A protein surface that mixes charged and nonpolar groups poses a problem of balance: a binder gains by covering hydrocarbon, but pays for each polar group it takes out of water and leaves without a partner. The target here, a bacterial MobA-like NTP transferase domain-containing protein, presented such a surface, mostly helical, to a nanobody. All structures and changes in binding came from a computer model's assessment of each variant's interface, and none was measured.

Target sequence: MQRIAALVLAGGLSRRLGYPKQLVELCGKPALQWVLDAVQRTSLEPRVLVLNPDVARSRALETEGFIVVVNERAGEGQSTSIRAGLAVLPDDVDAVVFFLGDQPFVNPAVAALLVDRFRATRAAIVRPRYADGPGHPILIARRLFPELLALEGDTGARPVLARHRDEIVTCDVPERSIPLDLDTPEDIERARQLCREQCHEP

Starting nanobody: EVQLVESGGGLVQPGRSLTLSCAASGFTVSTNFMGWYRQAPGKQRELVAAIYLSTIYYADSVKGRFTISRDNAKNSIYLQMNSLRPEDTALYYCAAFVKRDASLYWGQGTQVTVSS

Co-folded model of the target and the binder:
Amino acid sequence: MQRIAALVLAGGLSRRLGYPKQLVELCGKPALQWVLDAVQRTSLEPRVLVLNPDVARSRALETEGFIVVVNERAGEGQSTSIRAGLAVLPDDVDAVVFFLGDQPFVNPAVAALLVDRFRATRAAIVRPRYADGPGHPILIARRLFPELLALEGDTGARPVLARHRDEIVTCDVPERSIPLDLDTPEDIERARQLCREQCHEP
Amino acid sequence: EVQLVESGGGLVQPGRSLTLSCAASGFTVSTNFMGWYRQAPGKQRELVAAIYLSTIYYADSVKGRFTISRDNAKNSIYLQMNSLRPEDTALYYCAAFVKRDASLYWGQGTQVTVSS
């Protein structure tokens, strides 16, 4: 029986915005809380959440069911958050589904498709393809964990994906677009408009 | 205190072999990430081989020639380097990501020079 974990990467320092983007409210709920709620609708276990210290201290999030890791080295790059998250996983985890903490509208059904494909193929990497390209969440198998733990800098998992491109299994998904990520004030306004359209339906 | 001490480097001719050793203290090698990196002059440091739990990685440039191993009783890792080439010349570092500290630690390095 393969054990597949979730790892939410939310350690980013939001230097461009000057405010923790994880905590930006979208329809009365922090942006990161949207991600956590989506992950809780998956069958992934255990669930790991990597935060920077400022976000952890805010206490604005409901994190029940998550192993919370506070990454003191978040300023050194996303590689430190990947390592911190992997380090707390049990030794018998066979794969990890990586979620980005700045994609509040992630669809948990995409994670389920990645899991089904991994169980069927035992692929090193399983990635969704949206109409506008590949995106997250991404499933990475245990055999690549040493390479992930060896990462340096702010590249995330991209060097590992590049090294193993011939081993990536792609899942076509029904979503038309890669989930919106929050990077600029314009992204936040788009996200607020999107959540209002969902929340205002009687 | 975490310490990593490399040994076994030296000057060797092409085609020969060397074994590098890394003795660890302050943490247990069997439950933490351990890796060998190398840095040639003017180049970025690169991962050569790594071991984490039961999983092993090798860079393409050394696959089939280098073997990483772990001795839990001696709390050490090794890099067996066979069929050495001039392009393997580098300062070789032992590294560990120690879960308890959530930190990456480095040894001081051991020089390997492959030359006629």
């Amino acid at each position: 029986m393969q054990r597949i974990a979730a790892l939410v990467l939310a350690g980013g320092l939001s230097r461009r915005l000057g405010y923790p983007k994880q905590l930006v409210e979208l329809c009365g709920k922090p942006a990161l809380q949207w991600v956590l709620d989506a992950v809780q609708r998956t069958s992934l276990e255990p669930r790991v959440l990597v935060l920077n210290p400022d976000v952890a201290r805010s206490r604005a999030l409901e994190t029940e069911g998550f192993i919370v890791v506070v990454n003191e080295r978040a300023g050194e790059g996303q590689s430190t958050s990947i390592r911190a998250g992997l380090a707390v996983l049990p030794d018998d985890v066979d794969a990890v589904v990586f979620f980005l903490g700045d994609q509040p509208f992630v669809n948990p059904a995409v994670a389920a498709l990645l899991v089904d494909r991994f169980r069927a193929t035992r692929a090193a990497i399983v990635r969704p393809r949206y109409a506008d390209g590949p995106g997250h969440p991404i499933l990475i198998a245990r055999r690549l964990f040493p390479e992930l733990l060896a990462l340096e800098g702010d590249t995330g998992a991209r060097p590992v994906l590049a090294r193993h491109r011939d081993e990536i299994v792609t899942c076509d998904v029904p979503e038309r677009s890669i989930p919106l990520d929050l990077d600029t004030p314009e992204d936040i306004e788009r996200a607020r408009q999107l959540c209002r359209e969902q929340c205002h339906e009687p | 205190e975490v310490q990593l001490v490399e040994s076994g480097g030296g000057l060797v001719q092409p085609g020969r072999s060397l074994t590098l050793s890394c003795a660890a203290s302050g943490f247990t090698v069997s439950t933490n990430f351990m890796g060998w990196y190398r840095q040639a002059p003017g180049k970025q440091r690169e991962l050569v081989a790594a071991i984490y739990l039961s999983t092993i990685y090798y860079a393409d440039s050394v696959k089939g020639r280098f073997t990483i191993s772990r001795d839990n009783a001696k709390n050490s890792i090794y890099l067996q380097m066979n069929s050495l080439r001039p392009e393997d010349t580098a300062l070789y570092y032992c590294a560990a990501f120690v879960k308890r500290d959530a930190s990456l630690y480095w040894g001081q390095g051991t020089q390997v020079t492959v030359s006629s």

Residues are numbered sequentially along each chain, not by an antibody scheme. Each trial made one mutation in the baseline, the best design up to that point.

## Trial 1: Ser54 to Glu

The first mutation changed the binder's serine 54 to glutamate. The serine, in the CDR2 loop, only grazed the target's Arg142. The variant ranked worse than the baseline and was set aside. It could not be placed reliably on the target, so the cause was unclear, but a nearby opposite charge was evidently not enough.

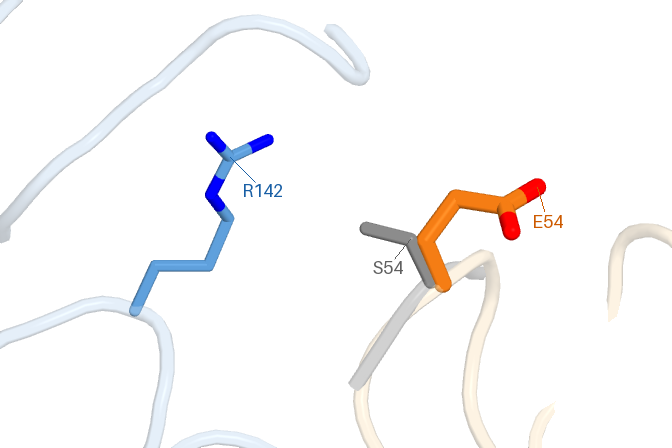
Serine 54 to glutamate, with the old side chain in gray, the new one in orange and the target's Arg142 in blue. Here and below, any dashes link polar atoms that lie close in one sampled model; only those that persist from model to model count as bonds in the text.

## Trial 2: Tyr57 to Phe

Changing tyrosine 57 to phenylalanine removed the hydroxyl from a CDR2 ring that lay against the target's Glu147 and Arg163. Predicted affinity increased, and the variant became the baseline. Phe57 met the same two residues, so the contacts did not explain the gain. Possibly the hydroxyl had been partly shielded from water without a hydrogen bond in return.

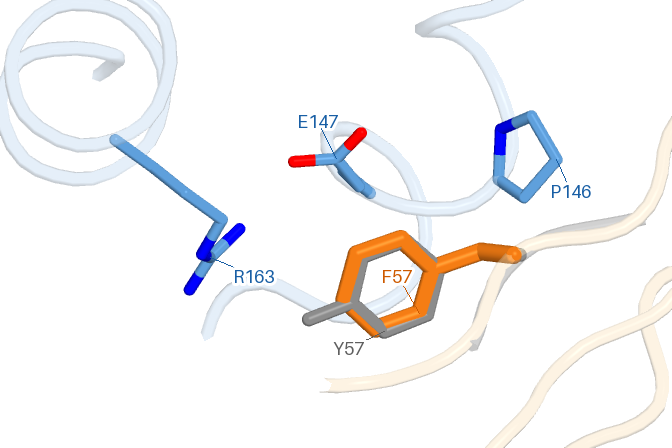
Tyrosine 57 to phenylalanine, with the target's Pro146, Glu147 and Arg163.

## Trial 3: Ser54 to Trp

Mutating the binder's serine 54 to tryptophan put a large ring system where a small side chain had brushed the target's Arg142. This design ranked far worse. No dependable binding geometry emerged; the indole may have been too bulky for this part of the loop.

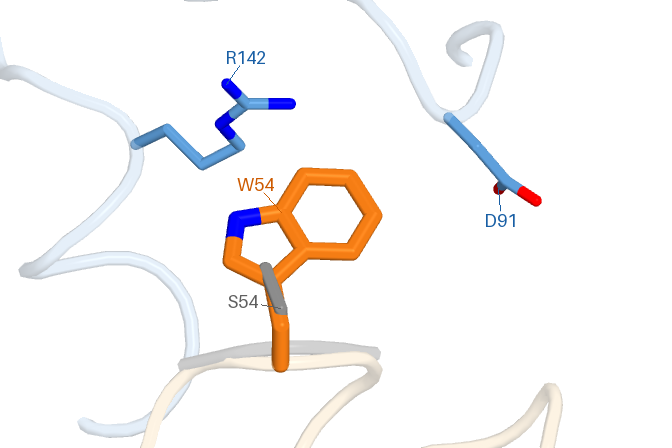
Serine 54 to tryptophan, with the target's Asp91 and Arg142.

## Trial 4: Leu104 to Gly

In CDR3, changing leucine 104 to glycine removed a side chain that made only marginal contact with the target's Arg83 in the baseline. Predicted affinity decreased sharply, and the arrangement of the complex became uncertain. So light a contact hardly accounted for the loss, and glycine may also have loosened the loop by freeing its backbone.

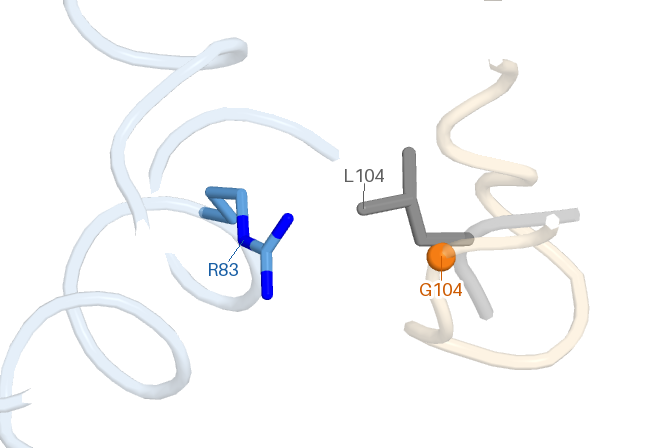
Leucine 104 to glycine, with the target's Arg83.

## Trial 5: Leu104 to Asp

The next mutation, leucine 104 to aspartate, placed a negative charge at the same binder position, on the fringe of the target's Arg83. The variant ranked far better and was carried forward. Asp104 formed salt bridges with both Arg73 and Arg83 of the target. Elsewhere, the binder's Tyr37 lost its packing against the target's Ala150 and its hydrogen bond to that residue's backbone, while the binder's Ser103 lost a hydrogen bond to Arg73. Pairing one carboxylate with two arginines apparently outweighed these losses.

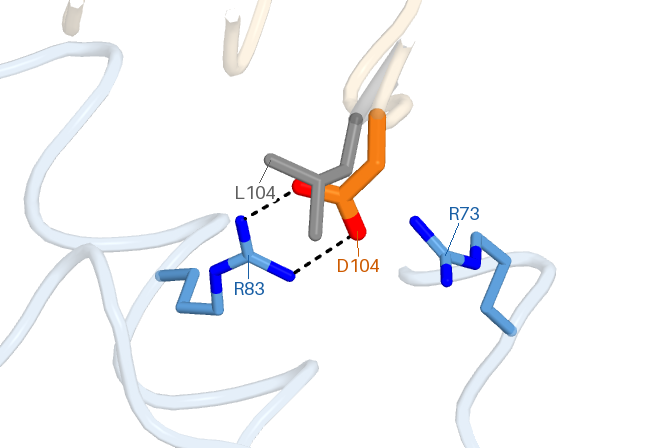
Leucine 104 to aspartate, with the target's Arg73 and Arg83.

## Trial 6: Leu53 to Glu

Changing leucine 53 to glutamate altered a CDR2 residue that rested against the target's Asp91. A large decrease in predicted affinity followed. The model found no convincing placement for the variant, but repulsion between the two carboxylates was a plausible cause.

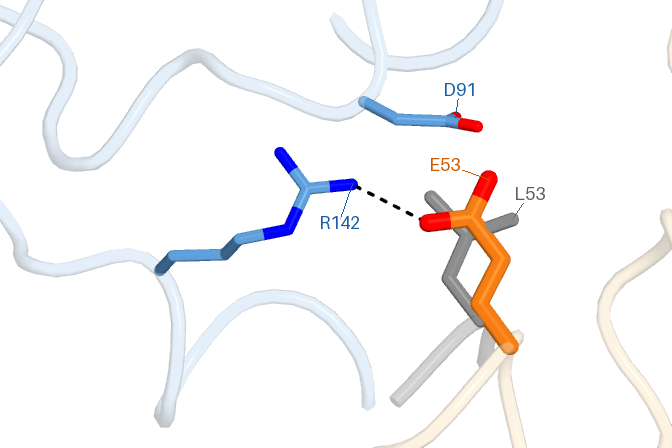
Leucine 53 to glutamate, with the target's Asp91 and Arg142.

## Trial 7: Thr55 to Tyr

This trial changed threonine 55 to tyrosine, where CDR2 met the target's helical residues Arg143 and Pro146. The result ranked far worse than the baseline. Tyr55 kept both contacts and also reached the target's Arg142, so lost packing was not the explanation. The ring may have screened the arginines from water without compensating their charge.

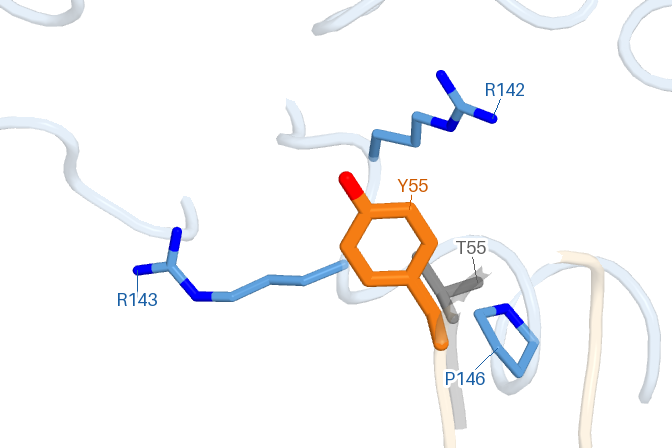
Threonine 55 to tyrosine, with the target's Arg142, Arg143 and Pro146.

## Trial 8: Ser54 to Leu

Mutating the binder's serine 54 to leucine made the side chain that skimmed the target's Arg142 nonpolar. Predicted affinity decreased. Leu54 found no consistent partner on the target. Acidic, aromatic and aliphatic replacements had all ranked below serine, suggesting that its small size suited the loop's shape.

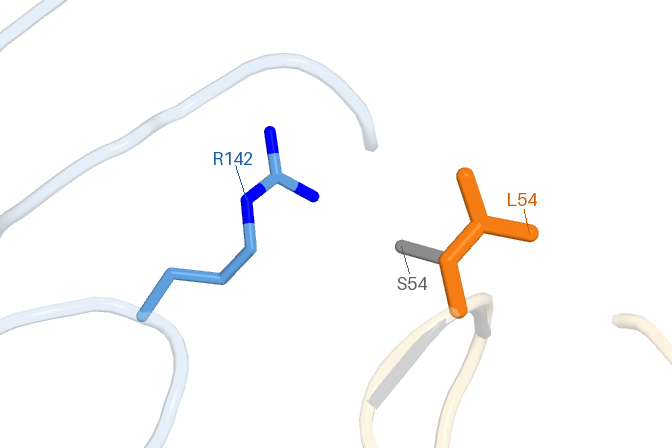
Serine 54 to leucine, with the target's Arg142.

## Trial 9: Tyr52 to Glu

In CDR2, changing tyrosine 52 to glutamate replaced a ring seated on the target's Phe145 and Leu149. The variant ranked far worse, and its position on the target could not be established. The mutation probably removed hydrophobic packing while bringing a charge to a patch with nothing to neutralize it.

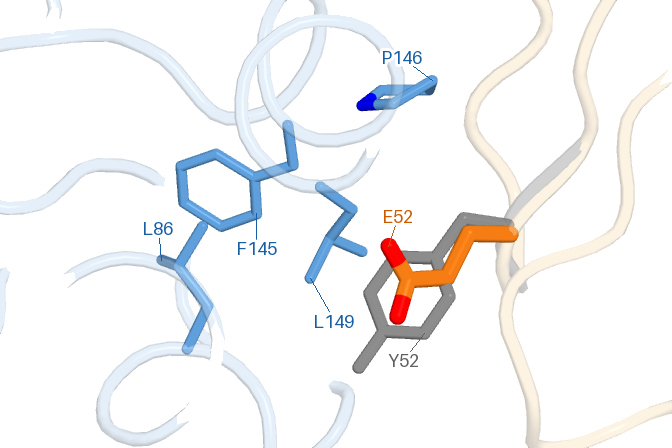
Tyrosine 52 to glutamate, with the variant superimposed on the baseline's pose beside the target's Leu86, Phe145, Pro146 and Leu149.

## Trial 10: Asp104 to Met

Changing the binder's aspartate 104 to methionine put a flexible, neutral chain in place of the partner of the target's Arg73 and Arg83. Predicted affinity decreased, and aspartate stayed. Met104 made no lasting contact with the target, although the binder's Tyr37 regained its hydrogen bond to the target backbone at Ala150. The salt bridges again appeared to be worth more than that bond.

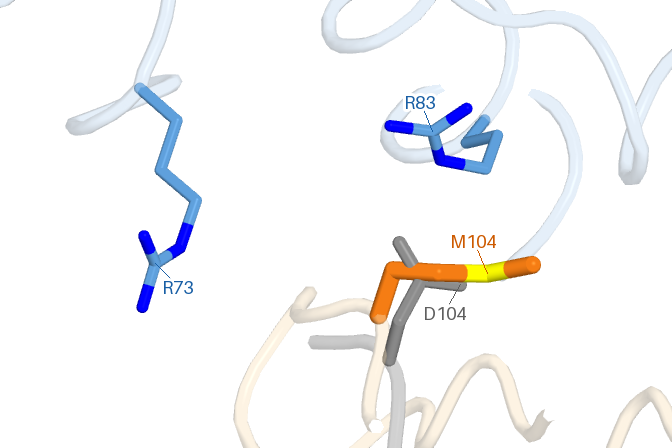
Aspartate 104 to methionine, with the target's Arg73 and Arg83.

## Trial 11: Ala50 to Val

The mutation of alanine 50 to valine enlarged a CDR2 side chain just within reach of the target's Pro146. This design ranked far worse. Without a trustworthy model of the complex the reason remained open, though the branched valine may have crowded the proline or neighboring binder residues.

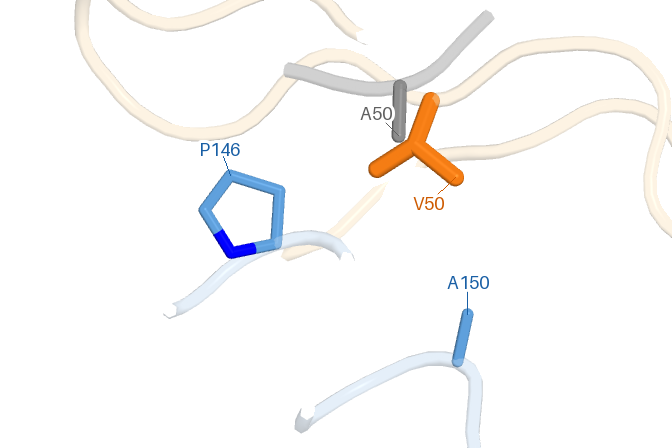
Alanine 50 to valine, with the target's Pro146 and Ala150.

## Trial 12: Leu53 to Asn

Changing the binder's leucine 53 to asparagine set a neutral amide where hydrocarbon had touched the target's Asp91. The variant ranked worse. Asn53 nevertheless stayed against Asp91 and formed a hydrogen bond with it. That bond may not have repaid the cost of stripping water from the amide.

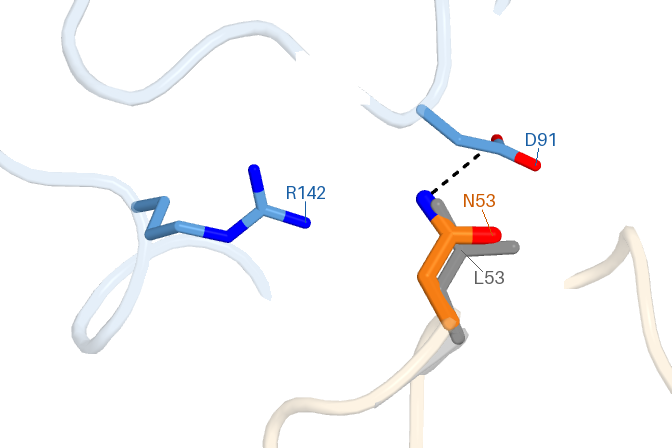
Leucine 53 to asparagine, with the target's Asp91 and Arg142.

## Trial 13: Thr55 to Glu

Mutating threonine 55 to glutamate lengthened and charged the binder side chain lying on the target's Arg143 and Pro146. Predicted affinity increased greatly, making this the new baseline. Glu55 preserved both contacts and added packing and a salt bridge with the target's Arg142. Tyrosine had reached the same residues, so the gain probably came from complementary charge.

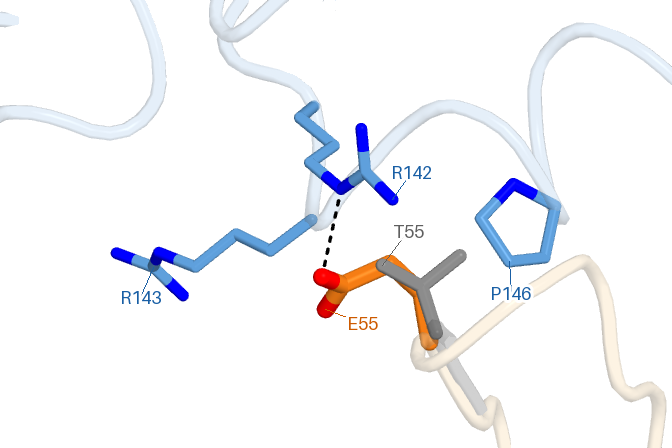
Threonine 55 to glutamate, with the target's Arg142, Arg143 and Pro146.

## Trial 14: Leu53 to Asn alongside Glu55

The change of leucine 53 to asparagine was repeated in the binder carrying Glu55, where the leucine still leaned on the target's Asp91. It again ranked worse. This time Asn53 only brushed the target's Asp91 and Arg142, and the binder's Lys99 lost its salt bridge to Asp91. Leucine's packing may have helped to hold this part of the interface in place.

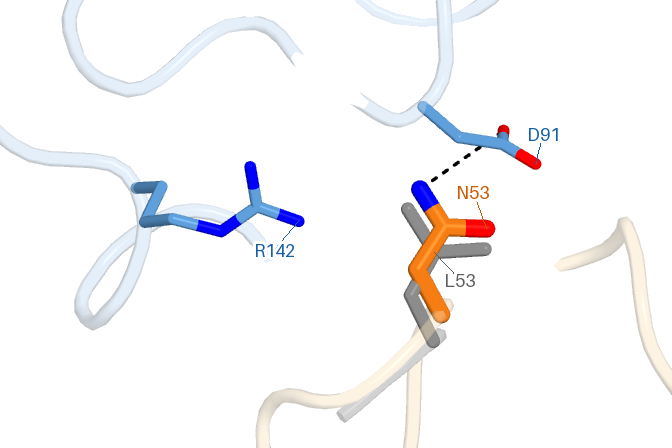
Leucine 53 to asparagine in the Glu55 design, with the target's Asp91 and Arg142.

## Trial 15: Glu55 to Leu

Changing the binder's glutamate 55 to leucine replaced a side chain that paired with the target's Arg142 and also lay along Arg143 and Pro146. Predicted affinity decreased steeply. Leu55 still touched Arg142 and Pro146, but the salt bridge and the Arg143 contact were gone, supporting the inference that charge mattered here.

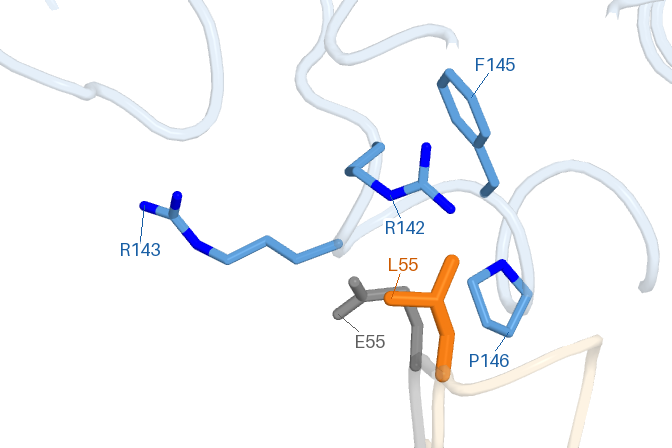
Glutamate 55 to leucine, with the target's Arg142, Arg143, Phe145 and Pro146.

## What the predictions favored

The best design, from trial 13, combined tyrosine 57 to phenylalanine, leucine 104 to aspartate and threonine 55 to glutamate. It ranked far better than the start, and its interface was predicted with confidence.

Final nanobody: EVQLVESGGGLVQPGRSLTLSCAASGFTVSTNFMGWYRQAPGKQRELVAAIYLSEIFYADSVKGRFTISRDNAKNSIYLQMNSLRPEDTALYYCAAFVKRDASDYWGQGTQVTVSS

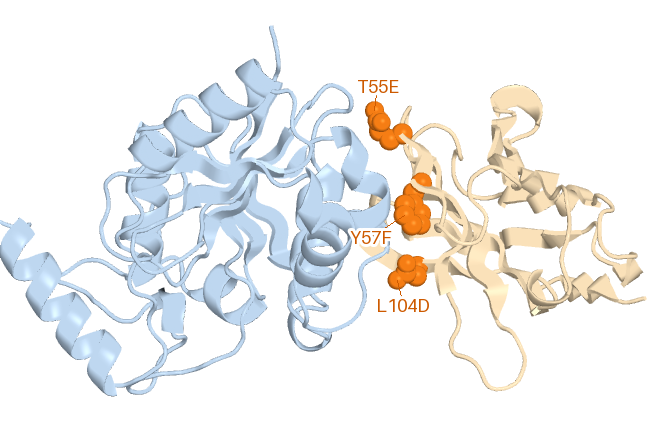
The final complex, with the target in pale blue, the binder in pale orange and the side chains that differ from the start as orange spheres.

The predictions favored aromatic side chains over the target's nonpolar patch. The binder's Phe33, Tyr52 and Phe97 converged on the target's Leu149 and between them also covered Phe145, Pro146 and Ala150, although only Tyr52 was tested. At binder position 57, against the target's Glu147, phenylalanine was preferred to tyrosine.

Around this patch, the largest predicted gains came from acids able to reach target arginines: Glu55 to Arg142, and Asp104 to Arg73 and Arg83. The binder's Lys99 and the backbone of its Ala102 added polar links to the target's Asp91 and Arg73, respectively.

Elsewhere in the binder, the predictions favored keeping Ala50 and Ser54 small and Leu53 nonpolar. They disfavored glutamate at 52, 53 or 54, large neutral residues at 55, and glycine or methionine at 104. Negative charge improved the ranking only where it formed a salt bridge, and an extra contact or hydrogen bond alone did not ensure a gain.